# Reading an antibody interface with a nucleotidyl transferase domain

The starting design is an antibody Fv that sits against a helix and nearby residues of its target, a bacterial polymerase nucleotidyl transferase domain-containing protein.

Target sequence: MIAQKSDKTGYTKPSQTENMLHLSTVPHQAIEAFCRKHHVRRLSLFGSAARGELRPESDVDVLVEFQAEARVGFLELSRMQRELTEIFHRPVDLVPRAGLKPAIREQILEEEVVLYAA

Starting design: VH: EVQLVESGGGLVQPGGSLRLSCAASGFTFGNYSMNWVRQAPGKGLEWVGEIEVFNKVETTHYAESVKGRFTISRDDSKNSLYLQMNSLKTEDTAVYYCARLEAPTGDDDDDYYGLAPWGQGTTVTVSS VL: DIVMTQTPLSLSVTPGQPASISCKSSQSLLSSFGISYLNWVLQKPGQSPQRLIYEASNRASGVPDRFSGSGSGTDFTLKISRVEAEDVGVYYCMQVYITQTFGQGTKLEIK

This is the structural model for those sequences.
Amino acid sequence: MIAQKSDKTGYTKPSQTENMLHLSTVPHQAIEAFCRKHHVRRLSLFGSAARGELRPESDVDVLVEFQAEARVGFLELSRMQRELTEIFHRPVDLVPRAGLKPAIREQILEEEVVLYAA
Amino acid sequence: EVQLVESGGGLVQPGGSLRLSCAASGFTFGNYSMNWVRQAPGKGLEWVGEIEVFNKVETTHYAESVKGRFTISRDDSKNSLYLQMNSLKTEDTAVYYCARLEAPTGDDDDDYYGLAPWGQGTTVTVSS
Amino acid sequence: DIVMTQTPLSLSVTPGQPASISCKSSQSLLSSFGISYLNWVLQKPGQSPQRLIYEASNRASGVPDRFSGSGSGTDFTLKISRVEAEDVGVYYCMQVYITQTFGQGTKLEIK
Repeated sequence: MIAQKSDKTGYTKPSQTENMLHLSTVPHQAIEAFCRKHHVRRLSLFGSAARGELRPESDVDVLVEFQAEARVGFLELSRMQRELTEIFHRPVDLVPRAGLKPAIREQILEEEVVLYAA
Repeated sequence: EVQLVESGGGLVQPGGSLRLSCAASGFTFGNYSMNWVRQAPGKGLEWVGEIEVFNKVETTHYAESVKGRFTISRDDSKNSLYLQMNSLKTEDTAVYYCARLEAPTGDDDDDYYGLAPWGQGTTVTVSS
Repeated sequence: DIVMTQTPLSLSVTPGQPASISCKSSQSLLSSFGISYLNWVLQKPGQSPQRLIYEASNRASGVPDRFSGSGSGTDFTLKISRVEAEDVGVYYCMQVYITQTFGQGTKLEIK
């Protein structure tokens, strides 16, 4: 059992020896704050992170759905991706649900692991 | 050095078609969203459309004045952006620029730059 | 679609005098990051457009400090503290919040 040590910021980093993303080490307070700040309806993991197969140097695939169905522009998404990279302490590939191609949408939605839902 | 060079402009009759190209060099083309902007003689800049690339997701958006008639595409293996123009009208007469959407990336992520660089433009004349 | 409206559309200025250009957007350009996605672009005679101001108030590299941008949300201003001959051209505000749209342009001339 890996003991988590929290401070007043409310999240911890994964163990350096494992360098794997686990659901128990996801900084849920920071994720919730991010989602409220940016009007996110749903934030989830997909790909290797969702399957528990994330390699140490791989990017984390994150799916985002915004409230009100408004399109969010490229520059705004780029800033959000940078913020999430700091939260996860690893590179994040942020993908808006509205931008998913139909061919892969069902597969991604079947495997997703929800981190936040409004 | 970052460069964008447009080509394929010319004289075409109303109802005709024309394909513009934009050759890119000096940057990793496949990672950037790209735009077409036009300027009719003596007029201001008008955004035509874009092809956005964000984390392997590619989408296109068009101004209402060209939607359904123009198609933006890219070939990352050739570092090239394209604008297929169909059902051309005299009001489509303009200089056409390609422009890269410069965004905060890399180590210094605090800056947004907008559209930079711009090509030198290629002229399309739609006339009887 | 976001509509950008500039005033004035034409401005004739004596060298050394200030100039001011207003830009209004049909909807807020203010992000949840507190950033207004408003750029100013200059097209000098016979040249391609080039960036001047980004995020409403930040000068692009190489832009003289006599240029300043201000405003947030829907109302923006570009000021030139002392107009010089090299400043002639057409100034555009441009939103980059959702796609890109331009104002009509303001032609700056020296009288």

Numbering runs sequentially along each chain, and binder residues are marked VH or VL. VH CDR-H2 and CDR-H3 meet at target Phe74, while VL covers target Leu75, Glu76 and Arg79 and reaches His38 and Arg71. All structures and outcomes here are computed, and none has been confirmed by experiment. Each design is compared with the reference, the best design so far.

## 1. VL Y37D

VL Tyr37 in CDR-L1 rests against target Leu75 and hydrogen-bonds to Glu76. What does Y37D do?

The design is predicted to bind more tightly and becomes the reference. VL Asp37 forms a salt bridge with target Arg79, and VH gains contacts with target Phe74 and Arg82 while losing others, including those with Arg71. The new charge pair probably contributes, though the wider adjustment may matter too.

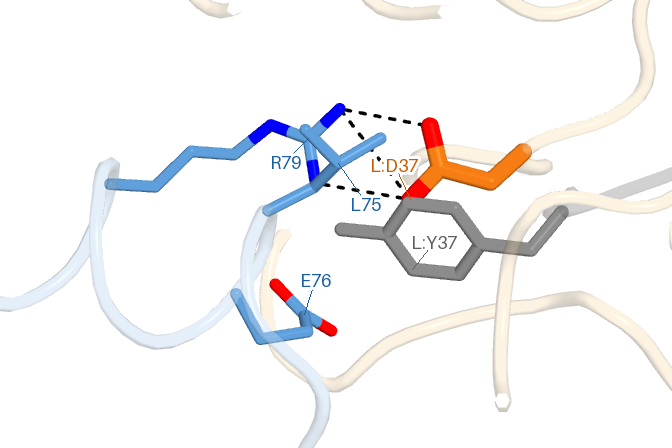
VL Y37D is shown with the old side chain gray, the new one orange, and target Leu75, Glu76 and Arg79 blue. The close-ups each come from a single predicted structure, whose polar contacts are dashed; the discussion ignores those that don't recur across predictions.

## 2. VL E55L

VL Glu55 in CDR-L2 makes a salt bridge with target Arg79. How does E55L fare?

This change is expected to reduce affinity and is dropped. Leucine only grazes the arginine and cannot balance its charge, so the missing salt bridge is the likely cost.

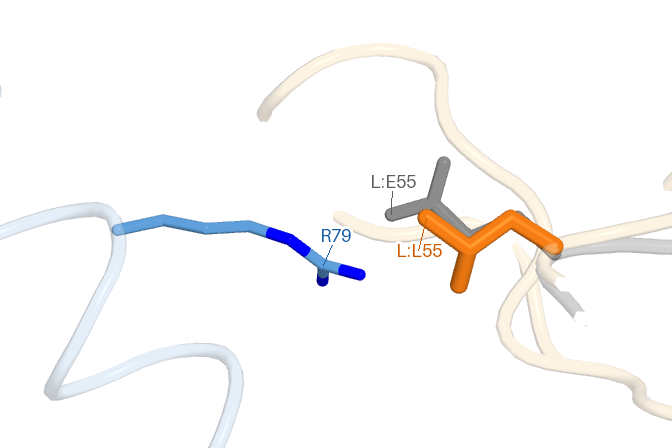
VL E55L appears beside target Arg79.

## 3. VL S32G and F33E

In CDR-L1, VL Ser32 hydrogen-bonds to target His38, and VL Phe33 lies against target His38, Glu76, Arg79 and Met80. What follows from S32G with F33E?

The calculation disfavors the pair, and the reference stands. VL Gly32 loses target His38 but bonds to Glu76 through its backbone. VL Glu33 pairs with target Arg79, yet leaves Met80 and sits near the negative Glu76. Repulsion and lost packing may outweigh the salt bridge, although neither change is isolated.

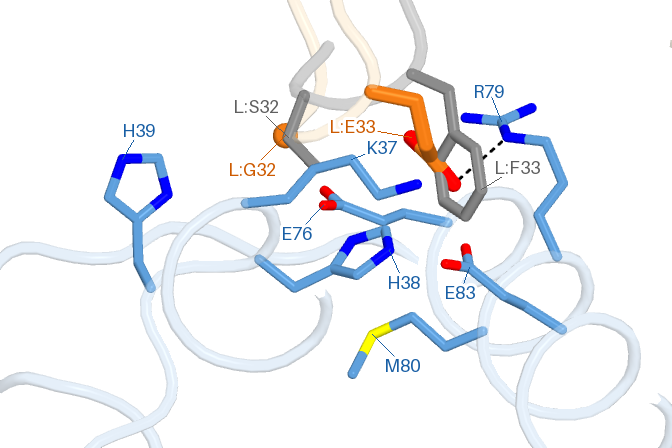
VL S32G and F33E are drawn with target His38, Glu76, Arg79 and Met80.

## 4. VH L101M and VL S32H

VH Leu101 in CDR-H3 touches target Phe74 and Leu75, while VL Ser32 sits against target His38. What happens with VH L101M and VL S32H?

The design is predicted to bind much more weakly and is set aside. It cannot be placed reliably on the target, so there are no contacts to explain the result or divide the blame.

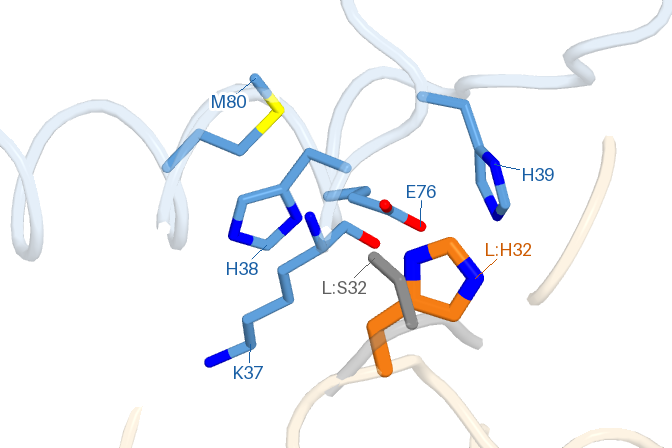
VL S32H is shown with target Lys37, His38 and Glu76.

## 5. VH L101D and Y113H

VH Leu101 contacts target Phe74 and Leu75. VH Tyr113, also in CDR-H3, leans on target Leu75 and Arg79 and hydrogen-bonds to Arg82. How do L101D and Y113H affect the design?

Together they are predicted to be harmful, and neither is kept. Neither new residue holds a steady contact, although VH Glu102 now reaches target Leu75. Aspartate is plausibly a poor match for this hydrophobic patch, but losing the tyrosine could also contribute.

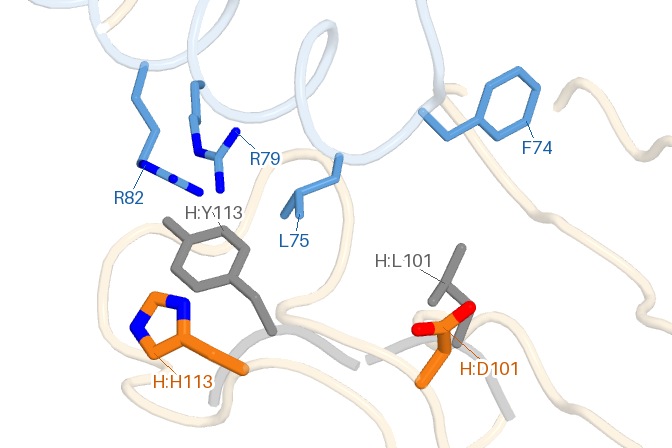
VH L101D and Y113H appear with target Phe74, Leu75, Arg79 and Arg82.

## 6. VH D107L

VH Asp107 in CDR-H3 has no lasting contact with the target. What is the effect of D107L?

Binding is predicted to weaken, so the aspartate stays. Leucine merely brushes target Arg82, while contacts elsewhere shift around Phe74, Leu75 and Glu76. An indirect effect on loop shape is possible, but the contacts give no clear cause.

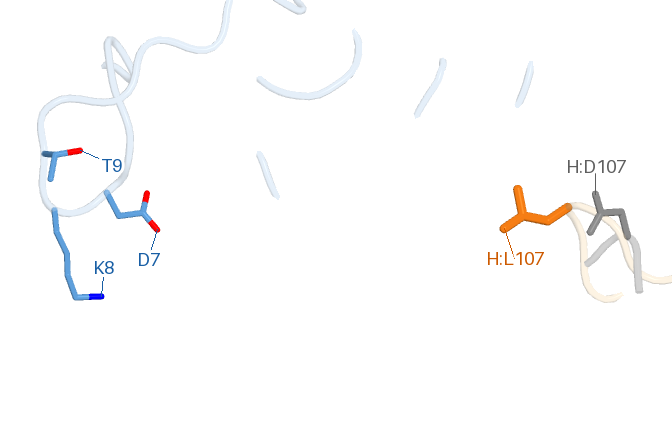
VH D107L is drawn with target Asp7, Lys8 and Thr9.

## 7. VL Y97K

VL Tyr97 in CDR-L3 lightly touches target Arg71 and Gly73. How does Y97K compare with the reference?

It is disfavored by the calculation and discarded. Lysine keeps only a glancing contact with target Gly73, and VL Gln27 loses its hydrogen bond to target Arg71. Positive charge may be unwelcome near that arginine, though the contacts do not establish this.

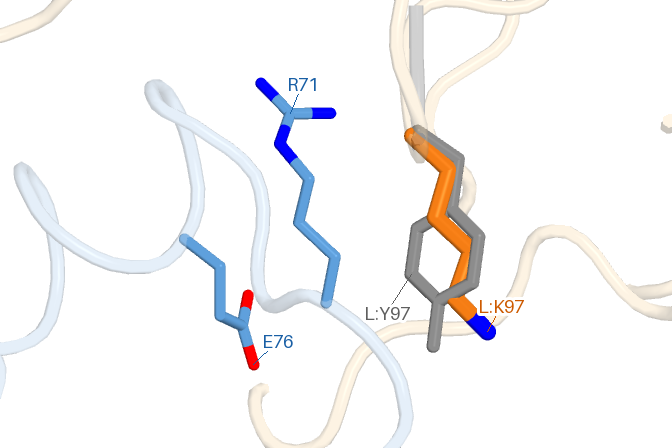
VL Y97K is shown with target Arg71 and Glu76.

## 8. VL S32Q and I98V

VL Ser32 bonds to target His38, and VL Ile98 in CDR-L3 nestles against target Arg71 and Val72. What comes of combining S32Q and I98V?

The combination is expected to reduce affinity sharply and is not retained. VL Gln32 gives up target His38 and makes a backbone hydrogen bond to Glu76. The shorter VL Val98 keeps target Arg71 but loses Val72. Either loss could matter.

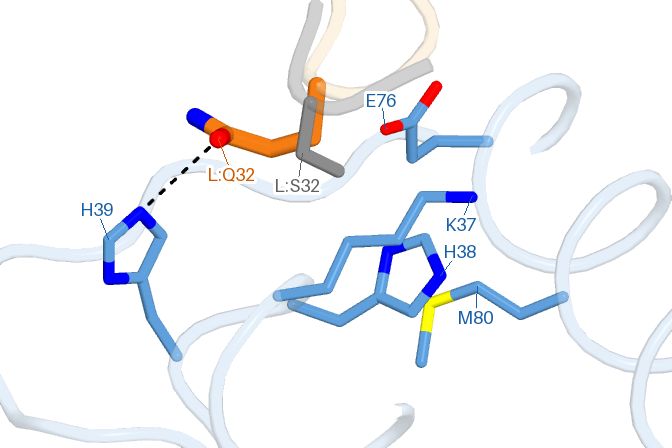
VL S32Q appears with target His38, Glu76 and Met80.

## 9. VH Y113W

VH Tyr113 lies against target Leu75 and Arg79 and hydrogen-bonds to Arg82. What does Y113W bring?

The design is predicted to bind more weakly, leaving the reference in place. Tryptophan still contacts target Leu75 and Arg79, but the bond to Arg82 disappears and VH Leu101 parts from target Leu75. The bulkier ring may disturb its neighbors while offering the arginines no polar partner in return.

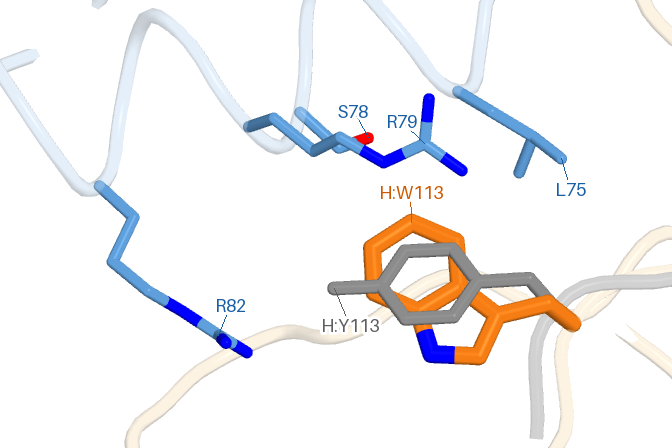
VH Y113W is drawn with target Leu75, Ser78, Arg79 and Arg82.

## 10. VL S32W

VL Ser32 both touches and hydrogen-bonds to target His38. What happens when S32W is the only change?

It is predicted to be very harmful and is rejected. No reliable binding arrangement emerges, so no new contacts can be read. This site may need a small polar side chain, an inference that also fits the designs containing glycine, histidine and glutamine here.

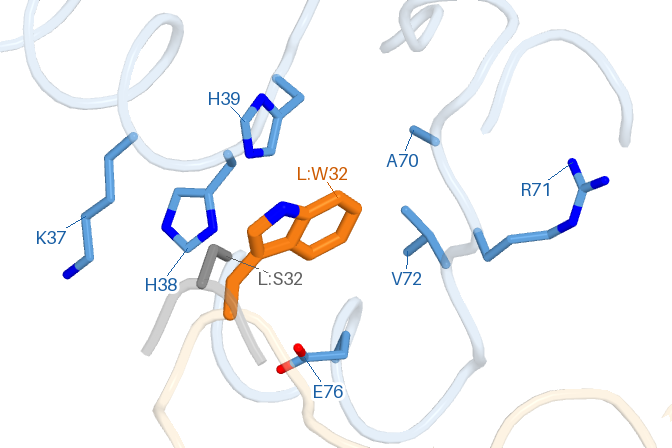
VL S32W is shown with target His38, Arg71, Val72 and Glu76.

## 11. VH A103G and VL I98V

VH Ala103 in CDR-H3 skims target Phe74, Leu75 and Ser78, while VL Ile98 contacts target Arg71 and Val72. How do VH A103G and VL I98V fare together?

The calculation strongly disfavors them, and both are dropped. Glycine only brushes target Leu75 and may loosen the loop, while valine again misses Val72. Both designs with VL I98V fall far behind, which casts suspicion on it, but it is not tested alone.

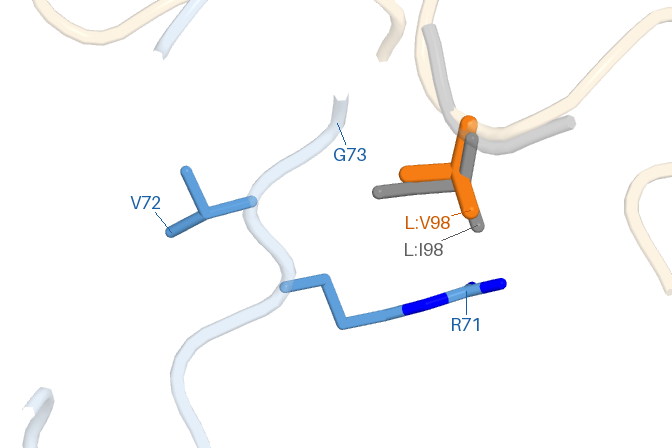
VL I98V appears beside target Arg71, Val72 and Gly73.

## 12. VH Y113E and VL S31D

VH Tyr113 contacts target Leu75, Arg79 and Arg82, and VL Ser31 in CDR-L1 hydrogen-bonds to target Glu76. What results from VH Y113E with VL S31D?

The pair is expected to enhance affinity greatly, and this design becomes the reference. Both new carboxylates form salt bridges with target Arg79, and VL Phe33 gains contact with target Glu83. The attraction apparently outweighs the lost tyrosine contacts and the like charges of VL Asp31 and target Glu76 lying close together. Neither change can be credited alone.

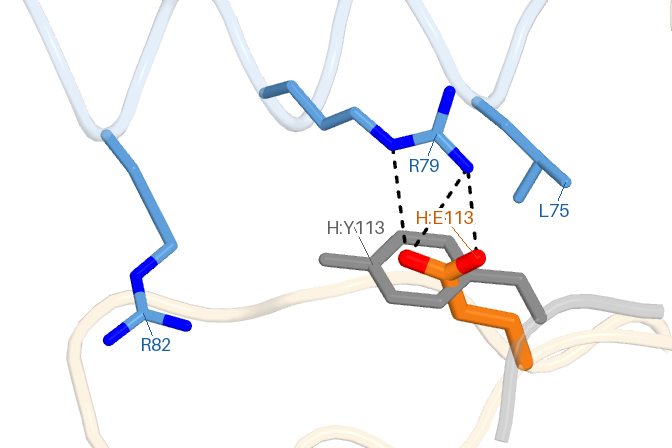
VH Y113E is drawn with target Leu75, Arg79 and Arg82.

## 13. VH D111Y and VL D37L

VH Asp111 in CDR-H3 forms a salt bridge with target Arg82, while VL Asp37 pairs with target Arg79 and touches Leu75. What do VH D111Y and VL D37L do?

Together they are predicted to be harmless but bring no clear gain, so the reference is unchanged. VH Tyr111 hydrogen-bonds to target Arg79 and Arg82 and rests against the latter. VL Leu37 only grazes target Leu75, and VL Asp31 also loses its salt bridge. The tyrosine's contacts may offset the lost charge pairs.

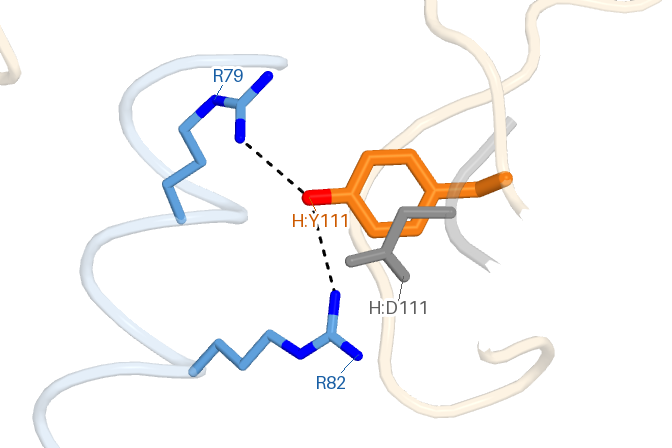
VH D111Y is shown with target Arg79 and Arg82.

## 14. VL F33W

VL Phe33 fits among target His38, Glu76, Arg79, Met80 and Glu83. How does F33W turn out?

The design is predicted to bind far more weakly, and phenylalanine is kept. Tryptophan retains target His38, Arg79 and Glu83 but loses Glu76 and Met80, suggesting that the larger ring cannot settle as deeply.

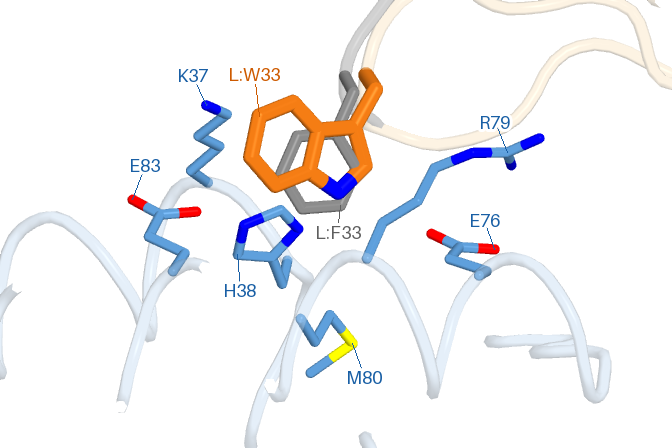
VL F33W appears with target His38, Glu76, Arg79, Met80 and Glu83.

## The final design and what the target wants

Design 12 is the best overall. It carries VL Y37D, VL S31D and VH Y113E and is predicted to bind far more tightly than the start.

Final design: VH: EVQLVESGGGLVQPGGSLRLSCAASGFTFGNYSMNWVRQAPGKGLEWVGEIEVFNKVETTHYAESVKGRFTISRDDSKNSLYLQMNSLKTEDTAVYYCARLEAPTGDDDDDYEGLAPWGQGTTVTVSS VL: DIVMTQTPLSLSVTPGQPASISCKSSQSLLDSFGISDLNWVLQKPGQSPQRLIYEASNRASGVPDRFSGSGSGTDFTLKISRVEAEDVGVYYCMQVYITQTFGQGTKLEIK

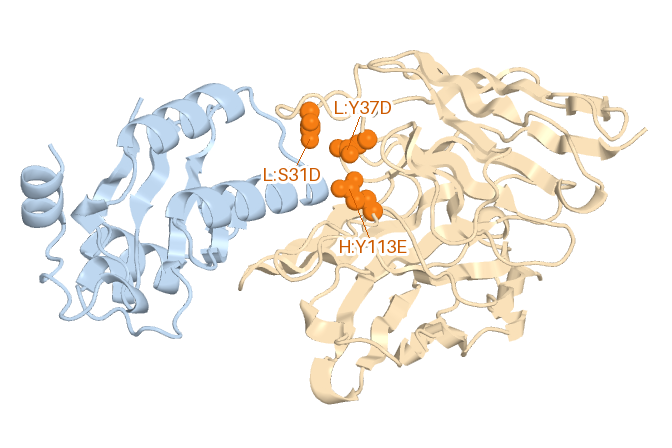
The final complex shows the target in pale blue, the binder in pale orange and the changed side chains as orange spheres.

The predictions favor acidic side chains around target Arg79, supplied by VL Asp31, Asp37 and Glu55 and VH Glu113, with VH Asp111 facing target Arg82. Not every salt bridge seems essential, since VH Tyr111 with VL Leu37 does about as well.

The favored design keeps hydrophobic cover on target Phe74 and Leu75 through VH Phe54, Leu101 and Ala103 and VL Val96, while VH Asn55 hydrogen-bonds to target Gln81. None of these positions is tested alone.

Elsewhere the calculation appears to favor close fit: a small polar VL Ser32 at target His38, VL Phe33 reaching target Met80, and probably VL Ile98 against target Val72. It argues against extra bulk at VL 32, VL 33 or VH 113, leucine in place of VL Glu55 or VH Asp107, and lysine at VL 97.